Fitting a nanobody to a phage integrase domain

An aspartate sits just past the end of a helix in a Lactobacillales protein containing a phage integrase N-terminal SAM-like domain. With two nearby glutamates and some hydrophobic side chains, it made up the site for a 114-residue nanobody. Nothing was measured in a lab: every structure and outcome here was a computed prediction.

Target: MQLEQLVKEYLLELKLENYSKRTIETYRQHINKFISFYKEEIDTDLDIDNISKIHYKLFISQLLDNSLRATYINAILKSNKALWNYLVLERVLKTSPMDSIKLLKEDKQTLTTFKQGNKEYVKCLENGHLFRC

Starting nanobody: QVQLVESGGGLVQAEGSLRLSCLVSGDIFNVVAMGWYRQAPGKQREFVARIPPKSPPKYADSVRGRFTISKDNSKKTLYLQMGSLQPEDTAVYYCRLLKLGRYWGQGTQVTVSS

Modelled complex:
């Protein structure tokens, strides 16, 4: 079974489950980043039986080499994980090639400082949430 | 860890033949596309041939019909059979696993005399 046809079926399923057009387009773009990588570096034959975790490890390595931020890479990985989980749920595959692929650690960053009394504090961002470092 | 070791280069007369070999250490043999590139003196590296795990090989126009890329999975070895060699084929030949540049061999010199 070819991955591109299965992606079309998955995106149709999202539409039938009433996901927004914007969400569906985001998933399509994130999944197409992997497909483009695979065609360029691995093979133009996208039979899902040949796609494994090492291909996703190599894909992540390429995204990091292109200096993409961990939060953006994780968004791409989440869309891809959702696709493969759908294919396992539909019994197209027995196991996902992404089962052992962990999300990247996101850096804690100082966003602002603020004062409380005479003390100065910094805020950090983790998983989209502000917290006191 | 991946290592690539090219061999089989040398001096050959025009219209002669050589076979280059690339021994691939590591678990990625035939997991990714594998290929040959070459660099002539004073020029940029250029694509020669590529063999994916499943799809047919592809060749640069300048070598199509003269060169054959192949692989031996049991020996984890990539080959380039070069026939009808011309002086313009003189270059350092590199085997390669990915375009990202981490998986290059050290190269093997091919010199074609007229």
């Amino acid at each position: 079974m070819q991955l591109e046809q299965l992606v079309k079926e998955y995106l149709l399923e999202l539409k039938l489950e009433n996901y927004s057009k914007r969400t569906i387009e985001t998933y399509r773009q994130h999944i197409n980043k992997f497909i483009s990588f695979y065609k360029e570096e691995i093979d133009t034959d996208l039979d899902i039986d040949n796609i494994s975790k090492i291909h996703y490890k190599l894909f992540i390595s390429q995204l990091l080499d292109n200096s993409l931020r961990a939060t953006y890479i994780n968004a791409i990985l989440k869309s891809n994980k959702a696709l493969w989980n759908y294919l396992v749920l539909e019994r197209v595959l027995k196991t996902s090639p992404m089962d052992s692929i962990k999300l990247l650690k996101e850096d804690k960053q100082t966003l602002t400082t603020f004062k409380q009394g005479n003390k100065e504090y910094v805020k950090c961002l983790e998983n989209g949430h502000l917290f006191r470092c | 860890q991946v290592q690539l070791v090219e061999s089989g280069g040398g001096l050959v007369q025009a219209e002669g033949s050589l076979r280059l070999s690339c021994l691939v250490s590591g678990d990625i043999f035939n997991v990714v596309a594998m290929g040959w590139y070459r660099q002539a003196p004073g020029k940029q590296r250029e694509f020669v041939a590529r063999i994916p795990p499943k799809s047919p090989p592809k060749y640069a126009d300048s070598v199509r019909g003269r060169f054959t890329i192949s692989k031996d999975n049991s020996k984890k070895t990539l080959y380039l059979q070069m026939g009808s060699l011309q002086p313009e084929d003189t270059a350092v030949y590199y085997c390669r696993l990915l375009k990202l540049g981490r998986y290059w061999g050290q190269g093997t010199q091919v010199t074609v005399s007229s």

Numbering runs sequentially along each chain, not by an antibody scheme. At the start, the nanobody's CDR2 loop gathered around that aspartate, target D43, while CDR1 met target E41, I42 and I54, and CDR3 reached E41. Each design was built on the best so far, the incumbent, and compared with it.

As a result of P53->N in CDR2, predicted affinity decreased. The proline had rested against target D43. Asparagine leaned on target I42 and made backbone hydrogen bonds to both residues, while binder A33 lost its own bond to I42. The added bonds did not translate into a gain.

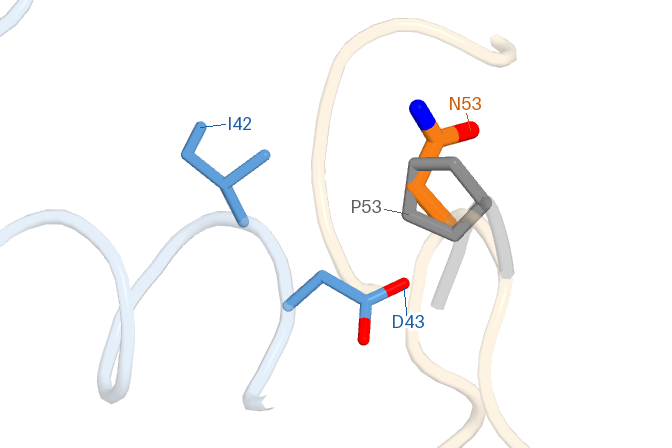
P53->N beside target I42 and D43, with the old side chain gray, the new one orange and target residues blue. Dashes in these pictures mark polar contacts in a single prediction; the text counts only contacts that most of the models share.

With A33->S in CDR1 and P53->D, the binder was expected to bind far less tightly. A33 had paired its backbone with target E41 and I42, but this design could not be placed reliably. An aspartate beside target D43 may have been repelled, though the serine could share the blame.

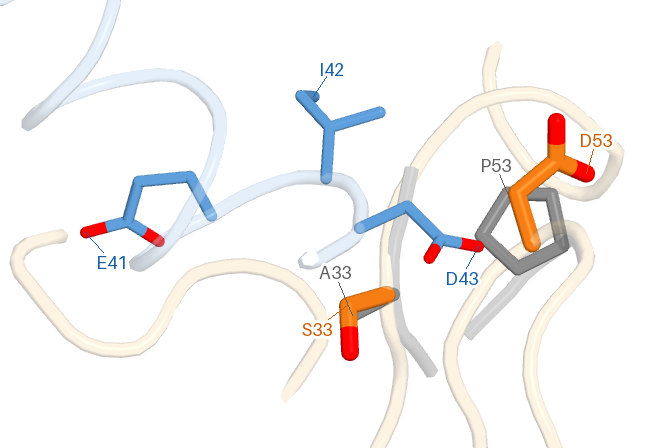
A33->S and P53->D near target E41, I42 and D43.

Modelled binding, given R50->H in CDR2 and K99->L in CDR3, dropped sharply. R50 had hydrogen-bonded to the backbone of target E40, and the backbone of K99 to target E41. No trustworthy pose emerged. Removing two positive charges plausibly made a poor match for this acidic stretch.

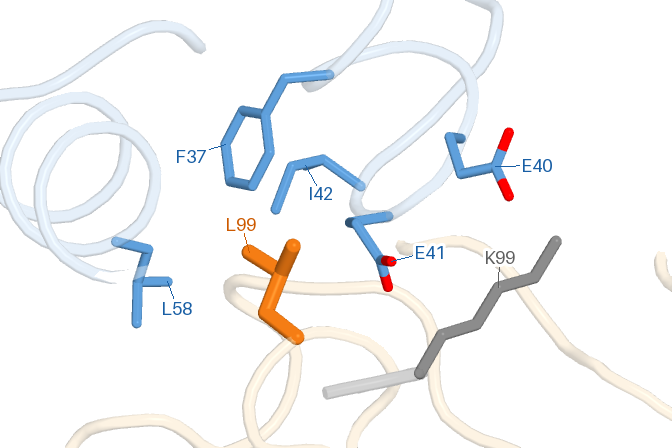
K99->L laid onto the incumbent's pose, near target F37, E40, E41, I42 and L58.

In a word, the prediction for K99->H was worse. Histidine kept the backbone hydrogen bond to target E41 and added packing against it, so the contacts did not explain the decline. Histidine is mostly neutral, and the lost charge may have mattered.

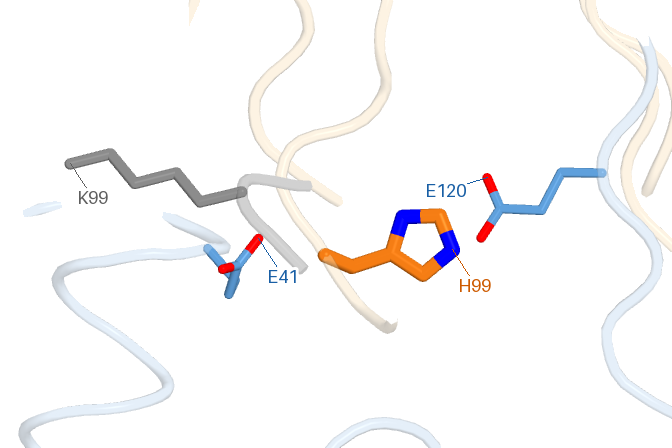
K99->H near target E41 and E120, with the old binder laid onto the new pose.

As a result of P52->N in CDR2, computed affinity increased. Both side chains lay against target D43, and the differences appeared around them. Binder R50 and S55 gained hydrogen bonds to the backbones of target K39 and D45, respectively, while binder L98 came off E41. Releasing proline's rigid ring may have let the loop settle. This design became the incumbent.

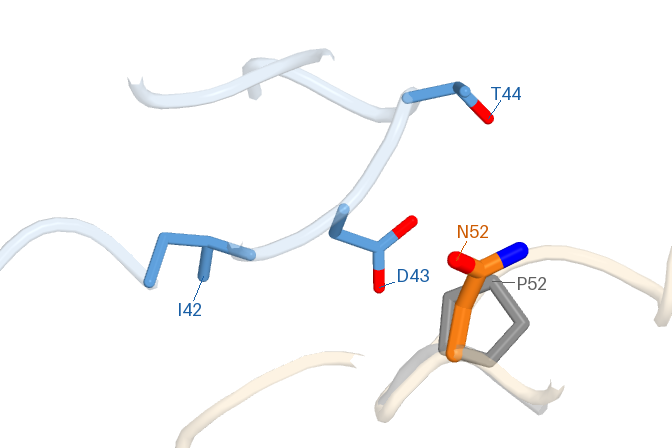
P52->N beside target I42, D43 and T44.

With K58->Q in CDR2 and L100->N in CDR3, the binder was expected to bind more tightly. K58 had made no lasting contact, and glutamine only grazed target T44. Asparagine kept the backbone hydrogen bond to target E41 but gave up leucine's packing against target F37 and E41; binder K99 also stopped pressing on E41. These contacts offered no clear reason for the gain. Both replacements were carried forward.

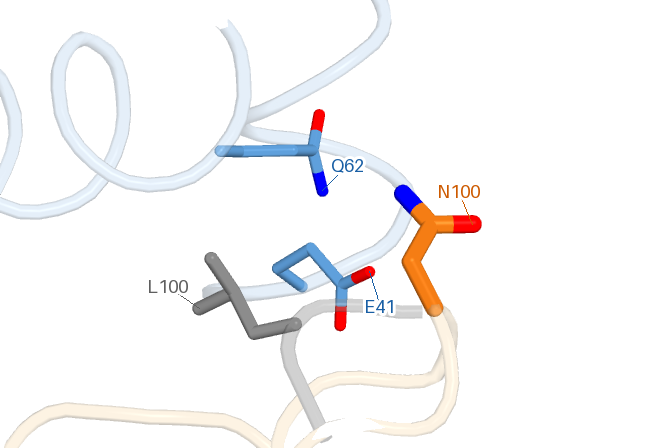
L100->N near target E41 and Q62, with the old binder laid onto the new pose.

Predicted binding, given A33->P and K99->E, dropped steeply. Proline has no backbone NH to donate, and position 33 lost its hydrogen bonds with target E41 and I42. Glutamate gave up lysine's salt bridge to target E40 and backbone bond to E41, and binder R50 let go of the target backbone. Either replacement could have done the damage, which a new salt bridge between binder K54 and target D47 did not offset.

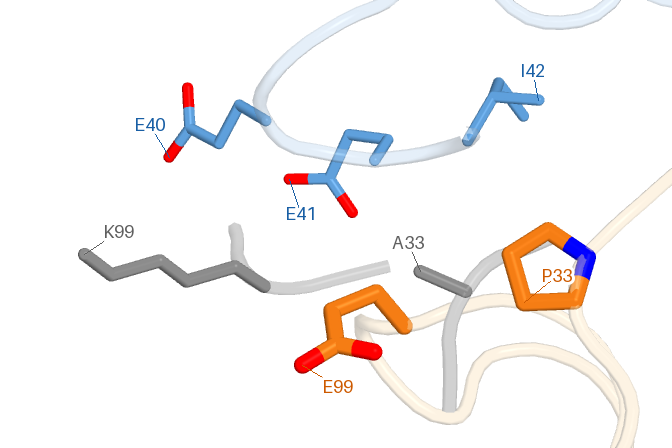
A33->P and K99->E beside target E40, E41 and I42.

The computed verdict on A33->G with R102->Y in CDR3 was much worse. Glycine preserved the backbone pairing but lacked alanine's packing against target I42. R102 had brushed target D65, whereas tyrosine found no steady partner. A looser CDR1 or another lost positive charge might account for the fall.

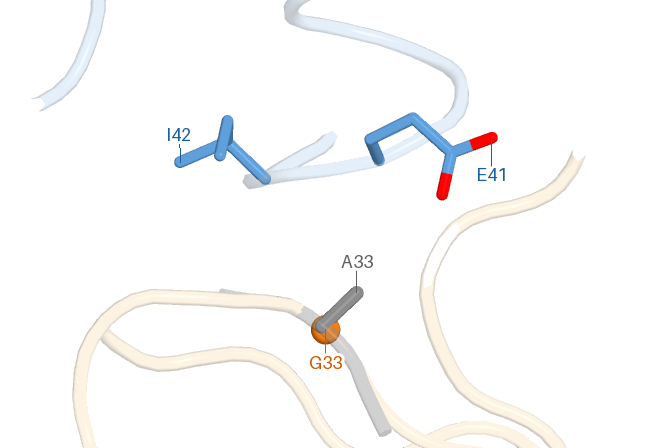
A33->G beside target E41 and I42.

After V32->Y in CDR1, predicted affinity held about level. Valine had touched target I42, and the larger ring also reached target E41 and L58. Binder A33 and S55 each lost a hydrogen bond, while binder Q58 gained one. The changes seemed to cancel, and the incumbent stayed.

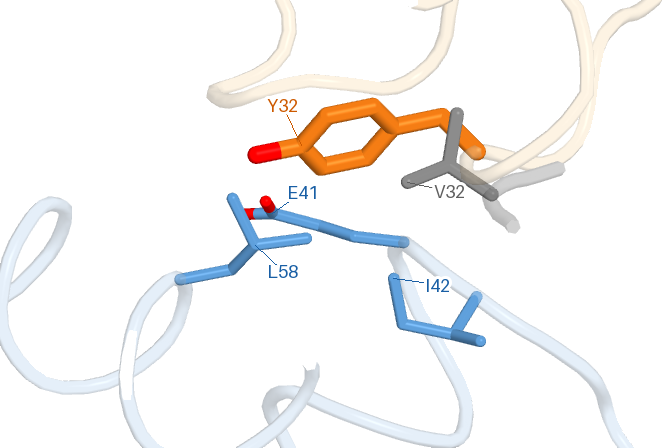
V32->Y among target E41, I42 and L58.

With V31->D and V32->A in CDR1, the binder was expected to bind much less tightly. The valines had covered target I54 and I42, respectively, and without them the nanobody had no dependable pose. Putting a charge beside one isoleucine and shrinking the other's partner probably suited this hydrophobic patch badly.

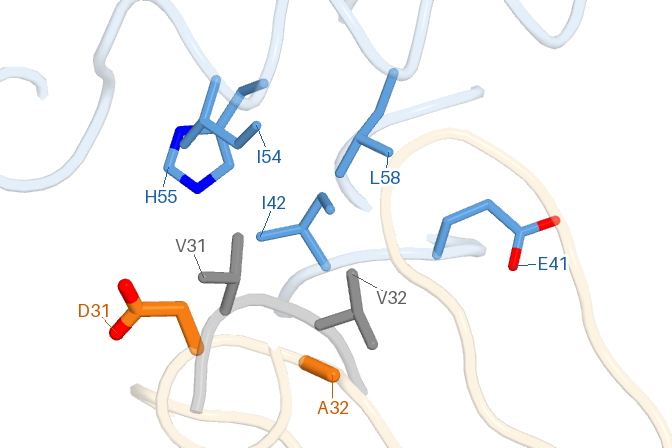
V31->D and V32->A laid onto the incumbent's pose, near target E41, I42, I54, H55 and L58.

Modelled binding, given N52->R in CDR2 and L98->D in CDR3, fell a long way. Arginine still lay against target D43, but aspartate only skimmed target E41, where leucine had packed. Binder R50 lost its bonds to target K39 and E40, and binder A33 its bond to I42. Crowding at 52 and repulsion at 98 were both plausible causes.

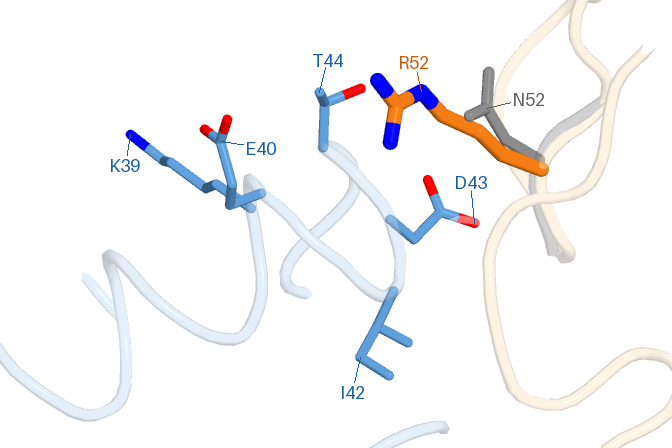
N52->R near target K39, E40, I42, D43 and T44, with the old binder laid onto the new pose.

If I had to sum up the prediction for I28->F in CDR1 and P53->F in CDR2, the word would be better. I28 had lacked a stable contact, but F28 reached target L58. F53 extended proline's contact with target D43 to I42, N50 and H55, and took over the backbone bond to I42 from binder A33. Binder Q58 bonded to target T44, while binder V31 and V32 lost their packing. The rings apparently more than replaced the valines' grip, and this design became the incumbent.

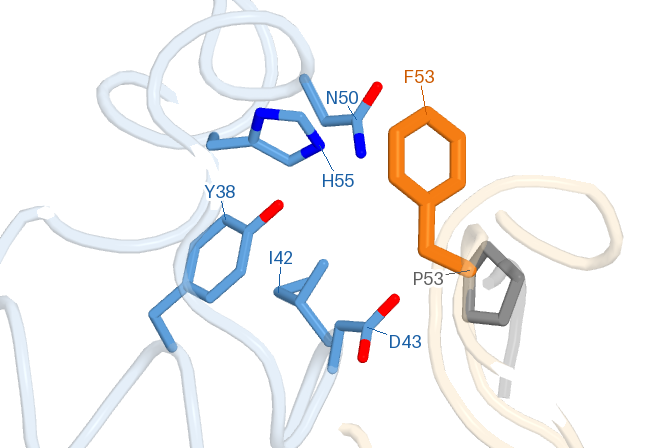
P53->F among target Y38, I42, D43, N50 and H55.

As a result of F28->L, computed affinity decreased. Leucine still met target L58, and binder V31 regained target I54, so no missing contact explained the result. The broad aromatic face may simply have covered L58 better.

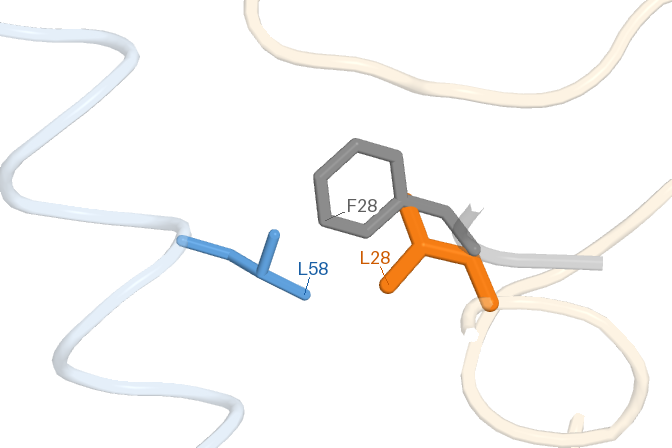
F28->L beside target L58.

With V32->Y and R50->N, the binder was expected to bind far less tightly, and no reliable pose was found. V32 had only lightly touched the target, whereas R50 had bonded to the backbone of target K39 and E40. Since the tyrosine had been neutral in an earlier incumbent, suspicion fell on losing arginine's reach and charge.

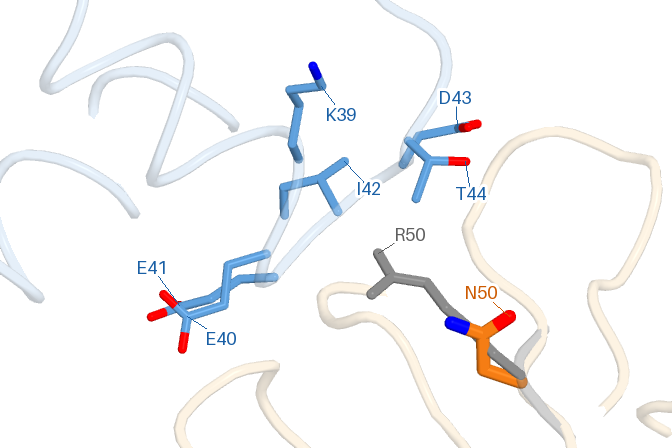
R50->N laid onto the incumbent's pose, along target K39 through T44.

Predicted binding, given F28->M, dropped. Methionine kept the contact with target L58, and binder V31, L98 and K99 even recovered contacts. As with leucine, the result hinted that the ring's shape mattered beyond simply being hydrophobic.

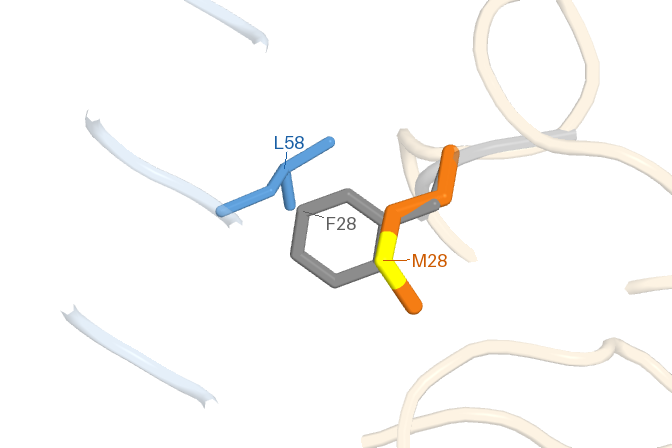
F28->M beside target L58.

In a word, the modelled effect of F53->V was worse. Valine retained the backbone bond and packing with target I42 but no longer covered target D43, N50 or H55. Binder K99 picked up target L58 and S61, yet that apparently could not make up for the smaller side chain.

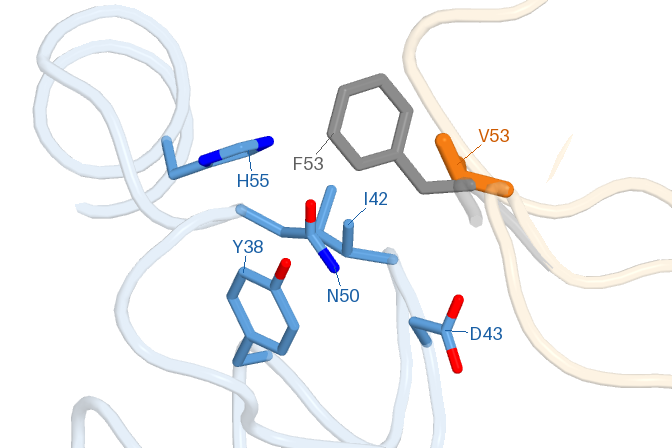
F53->V among target Y38, I42, D43, N50 and H55.

The best design overall carried I28->F, P52->N, P53->F, K58->Q and L100->N. It had a confidently modelled interface and was predicted to bind far better than the starting nanobody.

Final nanobody: QVQLVESGGGLVQAEGSLRLSCLVSGDFFNVVAMGWYRQAPGKQREFVARINFKSPPQYADSVRGRFTISKDNSKKTLYLQMGSLQPEDTAVYYCRLLKNGRYWGQGTQVTVSS

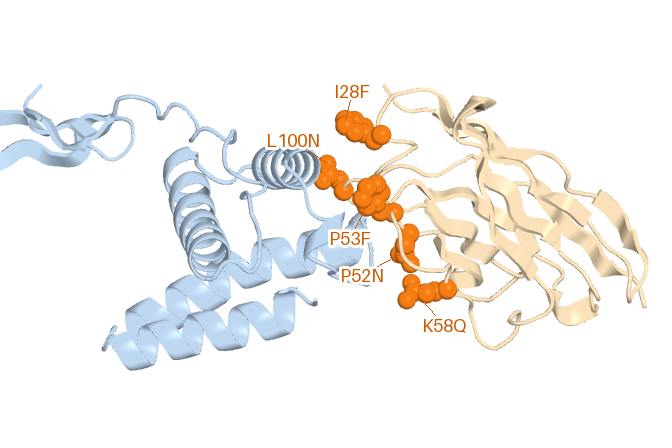
The whole final complex, with the target pale blue, the binder pale orange and side chains that differ from the start as orange spheres.

The predictions favored a binder that hydrogen-bonded along target K39 through T44 and placed aromatic rings nearby. Phenylalanine at binder 53 spanned target I42, D43, N50 and H55 and beat valine; at binder 28, it met target L58 and beat leucine and methionine. Asparagine was preferred to proline at 52, beside binder K54 and S55, which bonded to target D43. Polar Q58 and N100, tested only together, ended up bonding to target T44 and to target E41 and D65, respectively.

They also favored keeping alanine at binder 33 for backbone pairing, a long arginine at 50 to reach the target backbone, and lysine at 99, which finished in a salt bridge with target D65. The case for A33 and R50 rested on paired replacements, as did the main warning: every design that added an acidic side chain at this already acidic site was predicted to bind far worse.